# Tuning a nanobody against a HicA toxin

A phenylalanine sits on one strand of the target, with several side chains of the starting nanobody gathered around its ring. A serine and a glutamate follow along that strand, and a helix lies beside it. This is our site on a bacterial HicA family toxin, from a type II toxin-antitoxin system.

Target sequence: MATLKIRDINKALLKKGFFSQESDHTFFYLFVNGQKTSIWTKYSHGEKEIGNPLIAQMASQTKLEKDQFMDLIRCPLSKEKYIDILKNNGHIK

Starting nanobody: EVQLVESGGGLVQAGGSLRLSCVASGIISDDDQTAWYRQPPGNERDWVATINDDITIYADSVKGRFTVSRDNAKNTLYLQMNSLEPEDTATYYCWDLLNRIWGQGTLVTVSS

Backbone model:
């Protein structure tokens, strides 16, 4: 059973090019070269950790397989490689 | 524990300028994201501007009029507001993502 701390998610997504916005959820939007892309994810307020269901949802929203999303948050998947994956899959230019 | 304190709000005539400050009482990480939000009377809190590292982004309604900046040595986030309009009347809040805290807000009233 995998879990991720919200603190680690926040730090990783900011490092990988996401900008957050607060509303009914905490949203993250990916920017590339100063331009907002169609890539986003979110989590609900009040969480300190997330488990497999929300991890899978965030992976899908960021256009990654679950293992790739875990690598994005835990560091092995770099911002540059993530952008390459998105371009190769046709999700961004 | 980090606390955020906004200041610089007040009454200003339309077309005027104000500079808001948000001072942090503790350590803010270099890789943190900080932002300005505002809540017009009787309305929801709306996003205004964000700074992450050296990159700034703005809501469409304030582009070209507002500038966000940060002085890391003073742990202070600034919002320079120019060409103010009555629709800019709101309580302005700063927000820090990694510490997940709001300031108490500072009121800006723009009169015609």

Each effect below is judged from a modelled interface, so structures and outcomes alike are computed, not measured. Residues are numbered sequentially along each chain, without an antibody numbering scheme. Every swap is made in the nanobody, and each trial builds on and is compared with the running best, initially the starting design.

## 1. Is D32Y/R100V tolerated without loss of affinity?

Prediction: No, affinity drops. In CDR1, D32 only grazes target L14, while Y32 rests against target K11. In CDR3, valine cannot replace R100's hydrogen bond to target Y43. Either swap could be responsible, and neither is kept.

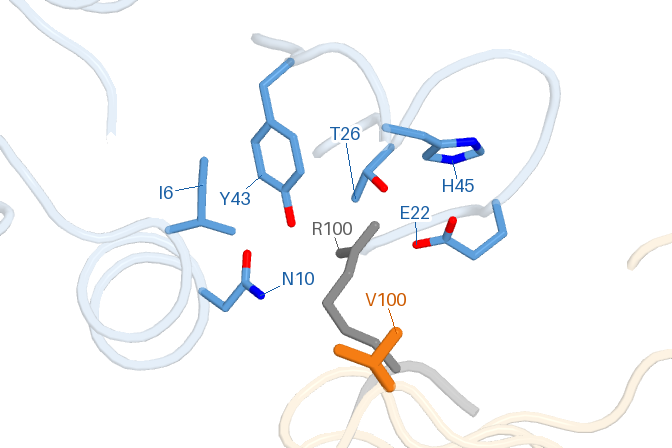
R100V near target E22, T26 and Y43, with the old side chain gray, the new one orange and target residues blue. Only one of the repeated predictions is pictured each time, with dashes for its possible hydrogen bonds; only those that persist from model to model count as bonds in the text.

## 2. What does I55V do to predicted affinity?

Prediction: Nothing meaningful. Valine is one carbon shorter but still touches target F19 from CDR2, so that carbon seems dispensable. The running best retains I55.

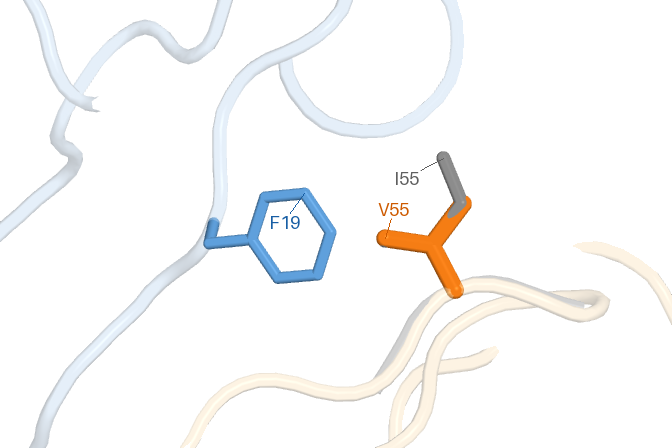
I55V beside target F19.

## 3. How does Q33L/I57L affect modelled binding strength?

Prediction: It decreases. CDR1's Q33 lies against target L14, F19 and S20, hydrogen bonding to both the backbone and side chain of S20. Leucine keeps only the L14 contact. In CDR2, L57 still meets target F19 and F31, making the lost hydrogen bonds the likelier cause.

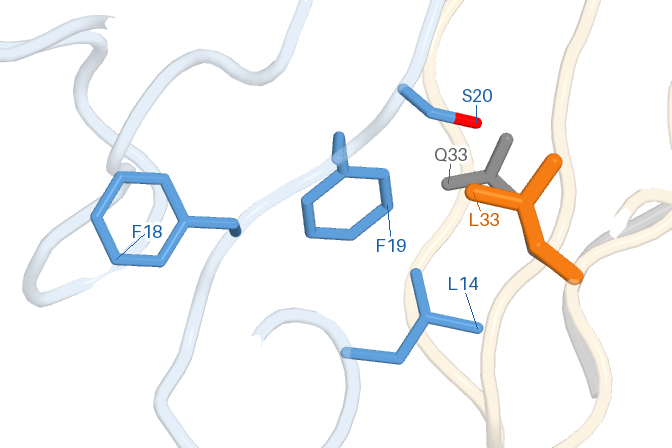
Q33L with target L14, F19 and S20.

## 4. Is D32M/L97H better, worse or a tie?

Prediction: Far worse. CDR3's L97 normally nestles among target N10, L14, S20 and F28. The model cannot place this variant reliably, so there are no new contacts to explain the result.

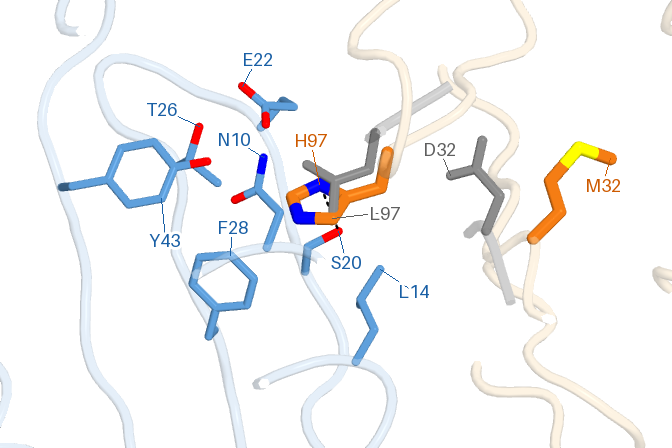
L97H, made with D32M, near target N10, L14, S20 and F28.

## 5. Can the nanobody take L97Y without losing affinity?

Prediction: No, affinity falls sharply. Tyrosine hydrogen bonds to the backbone of target S20 and touches Q21, but abandons target N10, L14 and F28. The binder's Q33 also loses its bond to the S20 side chain. The large polar ring apparently fits poorly in leucine's niche.

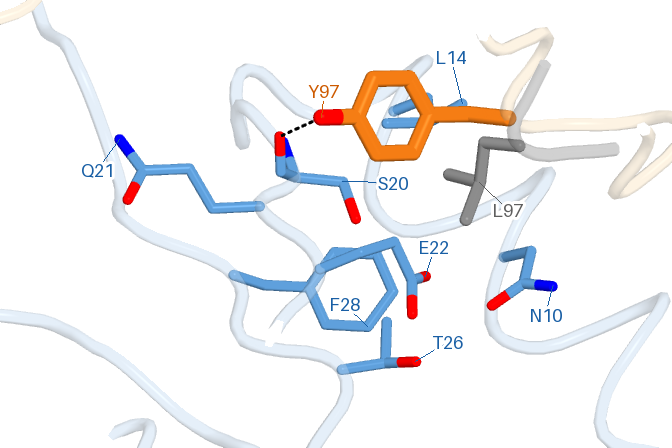
L97Y with target L14, S20, Q21 and F28.

## 6. What happens to predicted affinity with L97H/R100P?

Prediction: It drops steeply. H97 hydrogen bonds to target S20, seemingly at the expense of the binder's Q33, and gives up leucine's other contacts. Proline removes the bond to target Y43. The pattern resembles L97Y, though both swaps may contribute.

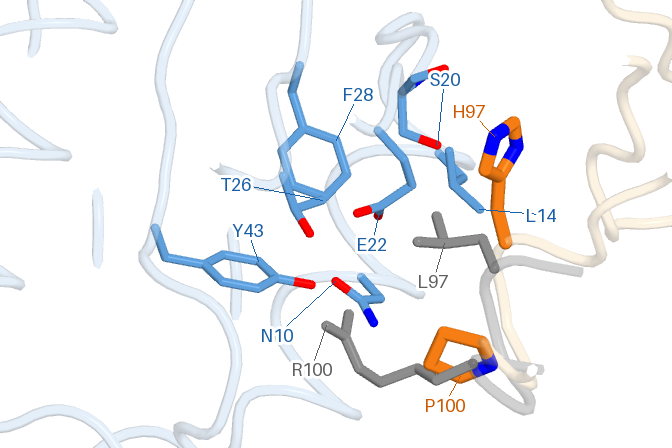
L97H, made with R100P, near target L14, S20 and F28.

## 7. What is the impact of Q33K/I55T on modelled binding strength?

Prediction: A large decrease. K33 touches only target L14, while T55 still reaches target F19. Lysine cannot accept a hydrogen bond as glutamine does, which may explain why the link to target S20 disappears.

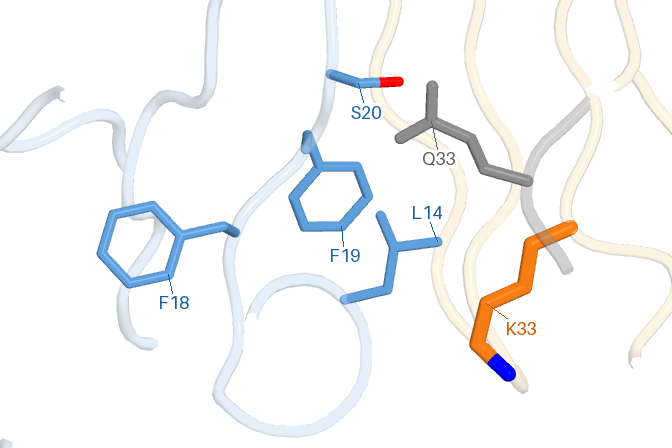
Q33K with target L14, F19 and S20.

## 8. Better, worse or tie for D31F/L98I?

Prediction: Much worse. CDR1's D31 only brushes target L14, and F31 finds no lasting partner. CDR3's L98 covers N10, K11 and L14 on the target helix; isoleucine loses L14, though its backbone bonds to target R7. Poorer helix coverage is plausible, but neither swap is isolated.

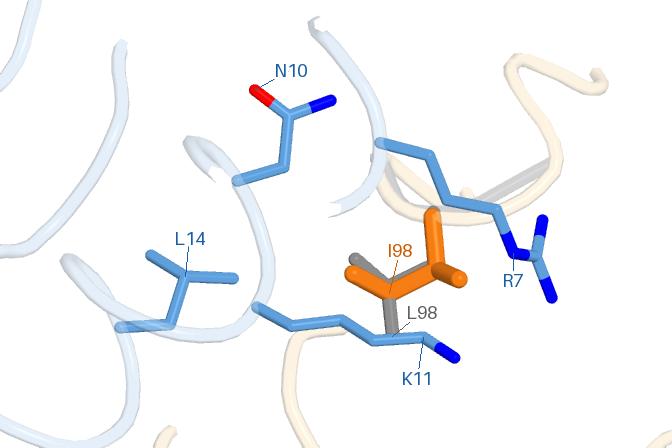
L98I against target R7, N10, K11 and L14.

## 9. Does affinity survive I55F/R100N?

Prediction: No, it suffers a large loss. F55 still contacts target F19, while the short N100 loses arginine's bond to target Y43. Lost reach at 100 or extra bulk at 55 could be the cause.

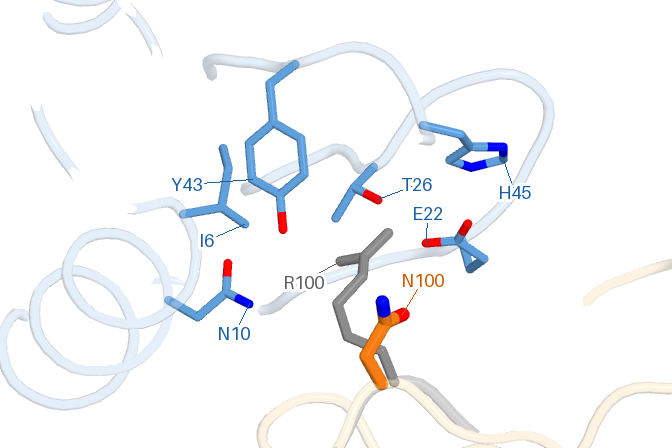
R100N near target E22, T26 and Y43.

## 10. What does Q33Y/L97Y do to predicted affinity?

Prediction: Lowers it greatly. Two side chains that meet target L14 and S20 become bulky rings, and no trustworthy binding arrangement emerges. L97Y is already costly alone, so Q33Y's share is unknown.

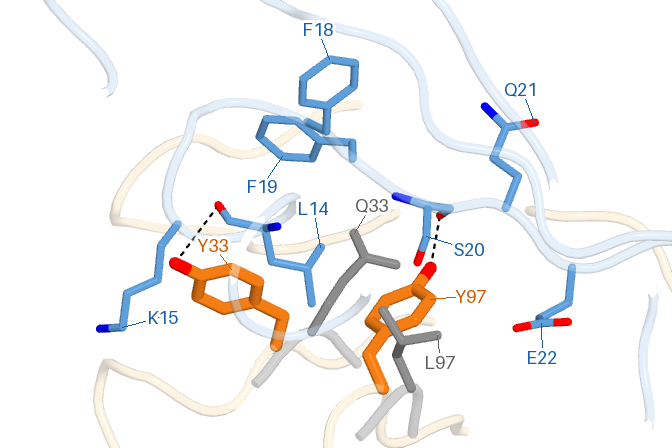
L97Y and Q33Y near target L14, F19, S20 and Q21.

## 11. How does modelled binding strength respond to Q33E?

Prediction: It increases. Glutamate has nearly glutamine's shape and keeps all its contacts with target L14, F19 and S20. The contacts alone don't explain the gain, but a charged carboxylate may accept stronger hydrogen bonds from S20. Q33E enters the running best.

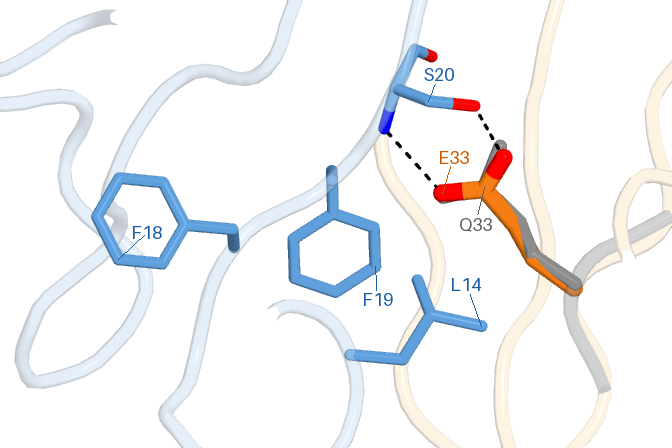
Q33E with target L14, F19 and S20.

## 12. Does E33D/I55L come out better, worse or tied?

Prediction: Tied. The shorter aspartate preserves both hydrogen bonds to target S20, and L55 still sits against target F19. Both positions seem to allow close chemical relatives. The running best is unchanged.

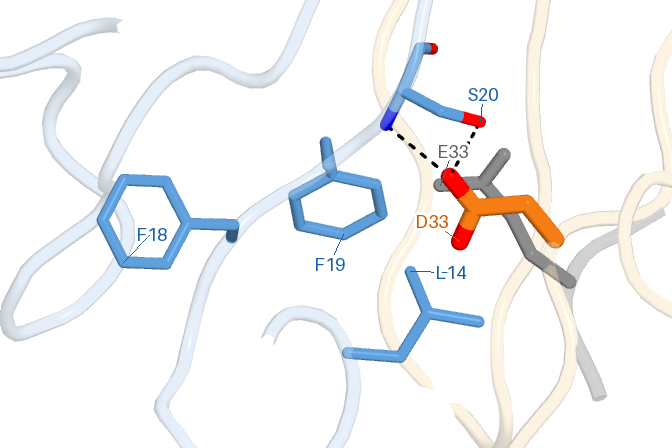
E33D with target L14, F19 and S20.

## 13. Is E33K tolerated without loss of affinity?

Prediction: No, the loss is large. Reversing the charge removes both bonds to target S20 and the contact with target F19, leaving only L14. This single swap supports the idea that position 33 needs a well-placed hydrogen bond acceptor.

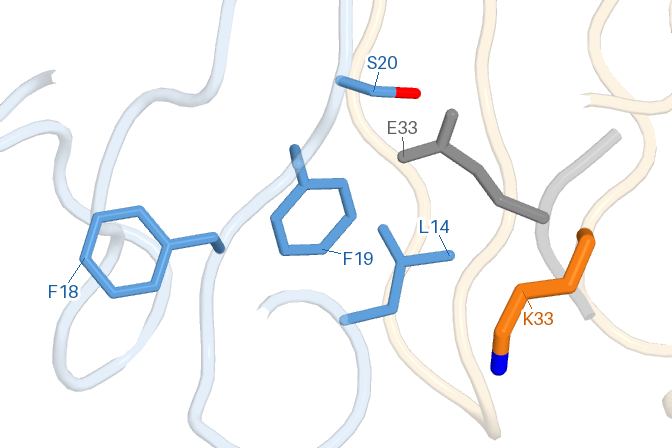
E33K with target L14, F19 and S20.

## 14. What does I57M/W95N do to predicted affinity?

Prediction: Lowers it. M57 keeps target F19 and F31 in contact. CDR3's W95 lies against target E22, which the smaller asparagine hardly reaches, and the binder's R100 leaves target Y43. Losing the broad tryptophan ring is the likelier, though unproven, cause.

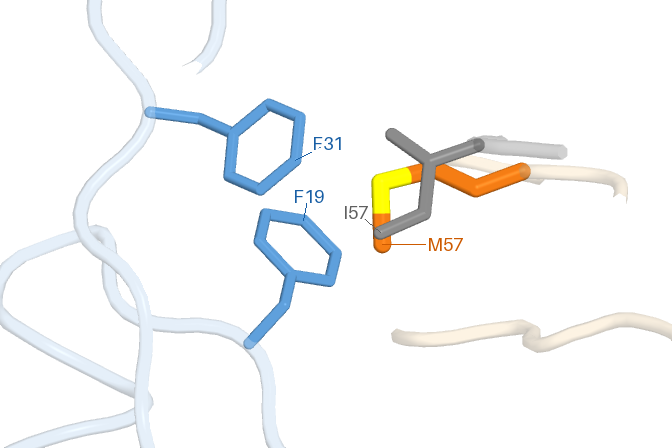
I57M beside target F19 and F31.

## 15. How does D32Y affect modelled binding strength?

Prediction: It decreases. Aspartate's glancing touch on target L14 gives way to a tyrosine with no stable partner. The binder's E33 also slips off target F19, and its L97 off target S20. D32 may therefore matter indirectly, by shaping CDR1.

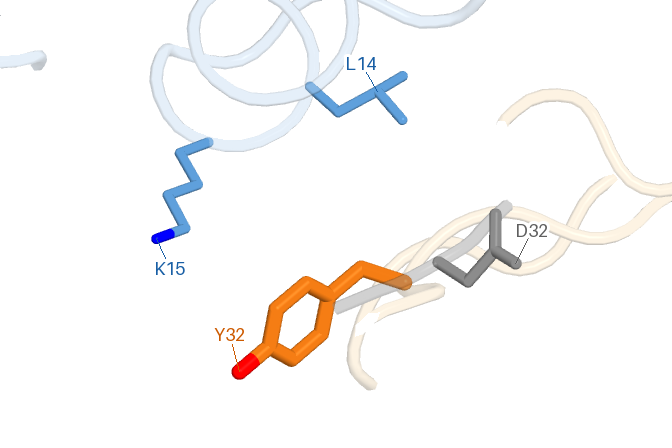
D32Y near target L14 and K15.

## 16. Is S29E/L98F better, worse or a tie?

Prediction: Better. CDR1's S29 has no consistent contact, whereas E29 forms a salt bridge with target K11. F98 covers target N10, K11 and L14 as leucine does, but with a broader face. Either could supply the gain, and both join Q33E in the running best.

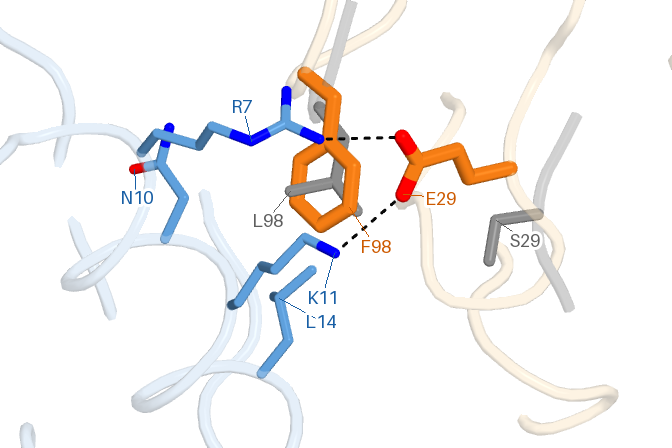
L98F, made with S29E, beside target N10, K11 and L14.

## 17. Can the nanobody take F98W without losing affinity?

Prediction: No, affinity falls sharply. Tryptophan holds only target K11, losing N10 and L14, and the binder's E29 loses its salt bridge. The double ring is probably too large to settle against this stretch of helix.

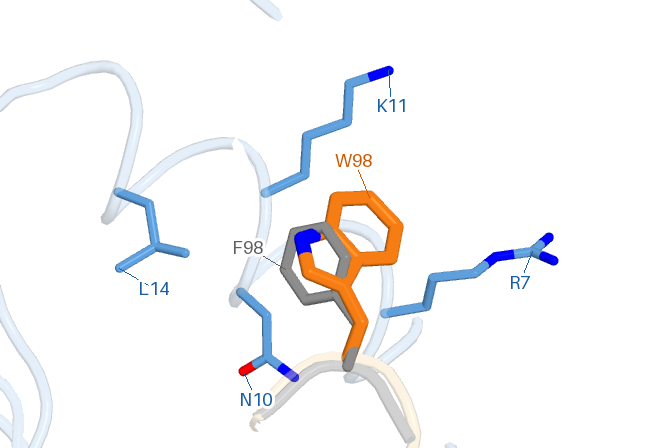
F98W against target N10, K11 and L14.

## 18. What happens to predicted affinity with L97T?

Prediction: It drops steeply. Threonine keeps target L14 and hydrogen bonds to S20, but loses target N10 and F28. As with histidine and tyrosine, a new polar bond seems a poor trade for leucine's snug nonpolar fit.

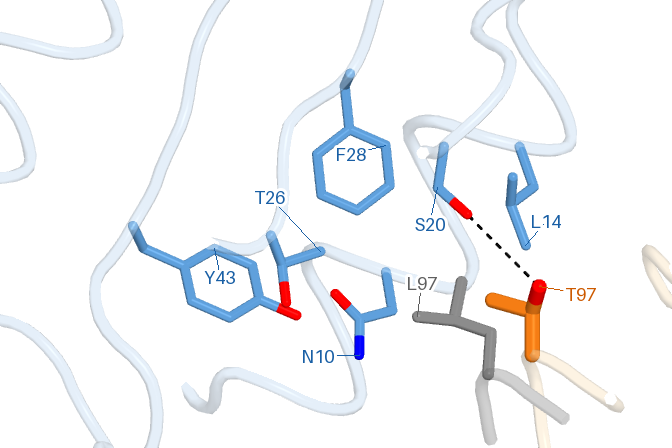
L97T with target N10, L14, S20 and F28.

## 19. What is the impact of E33D on modelled binding strength?

Prediction: It is essentially unaffected. Aspartate loses target F19 but keeps L14 and both bonds to S20, suggesting that those bonds count most. The salt bridge from the binder's E29 also disappears, so it may be dispensable. The running best retains E33.

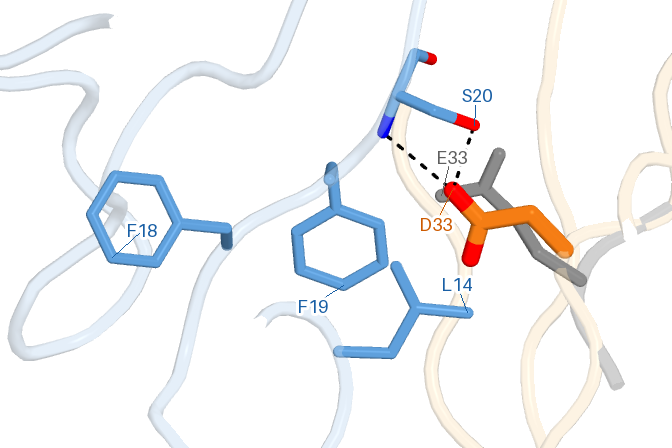
E33D with target L14, F19 and S20.

## The best design

The overall best carries S29E/Q33E/L98F and is predicted to bind far better than the start, with a confidently modelled interface.

Its sequence: EVQLVESGGGLVQAGGSLRLSCVASGIIEDDDETAWYRQPPGNERDWVATINDDITIYADSVKGRFTVSRDNAKNTLYLQMNSLEPEDTATYYCWDLFNRIWGQGTLVTVSS

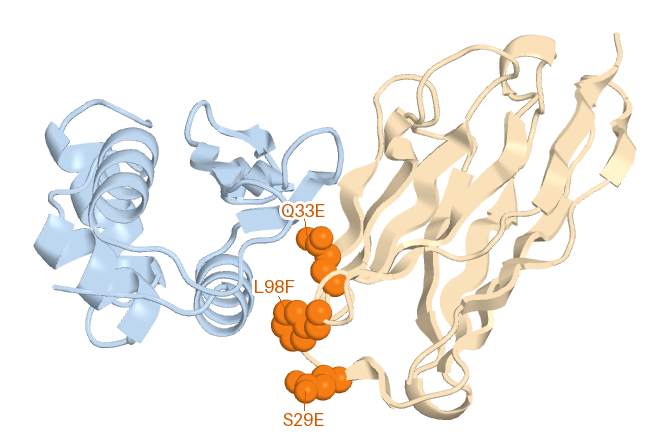
The whole final complex, with the target pale blue, the binder pale orange and the side chains that differ from the start as orange spheres.

## What this target wants

The predictions favor an acidic residue at binder position 33, glutamate or aspartate, to hydrogen bond with target S20. At 97 they favor leucine, set among target N10, L14, S20 and F28. Against the target helix they favor phenylalanine at 98 together with glutamate at 29, although the credit cannot be divided.

Around target F19, aliphatic side chains at 55 and 57 suit the models, with isoleucine, valine and leucine all workable at 55. Binder Y37, W95 and W102 surround target E22, and in the best design R100 reaches target E22, T26 and Y43. W95 and R100 look worth keeping, though each is only ever replaced alongside another swap.

The predictions argue against lysine at 33, tyrosine at 32, polar replacements at 97 and tryptophan at 98. Extra bulk or a new hydrogen bond seems to offer little here if it disrupts the contacts with target S20 and the neighboring helix.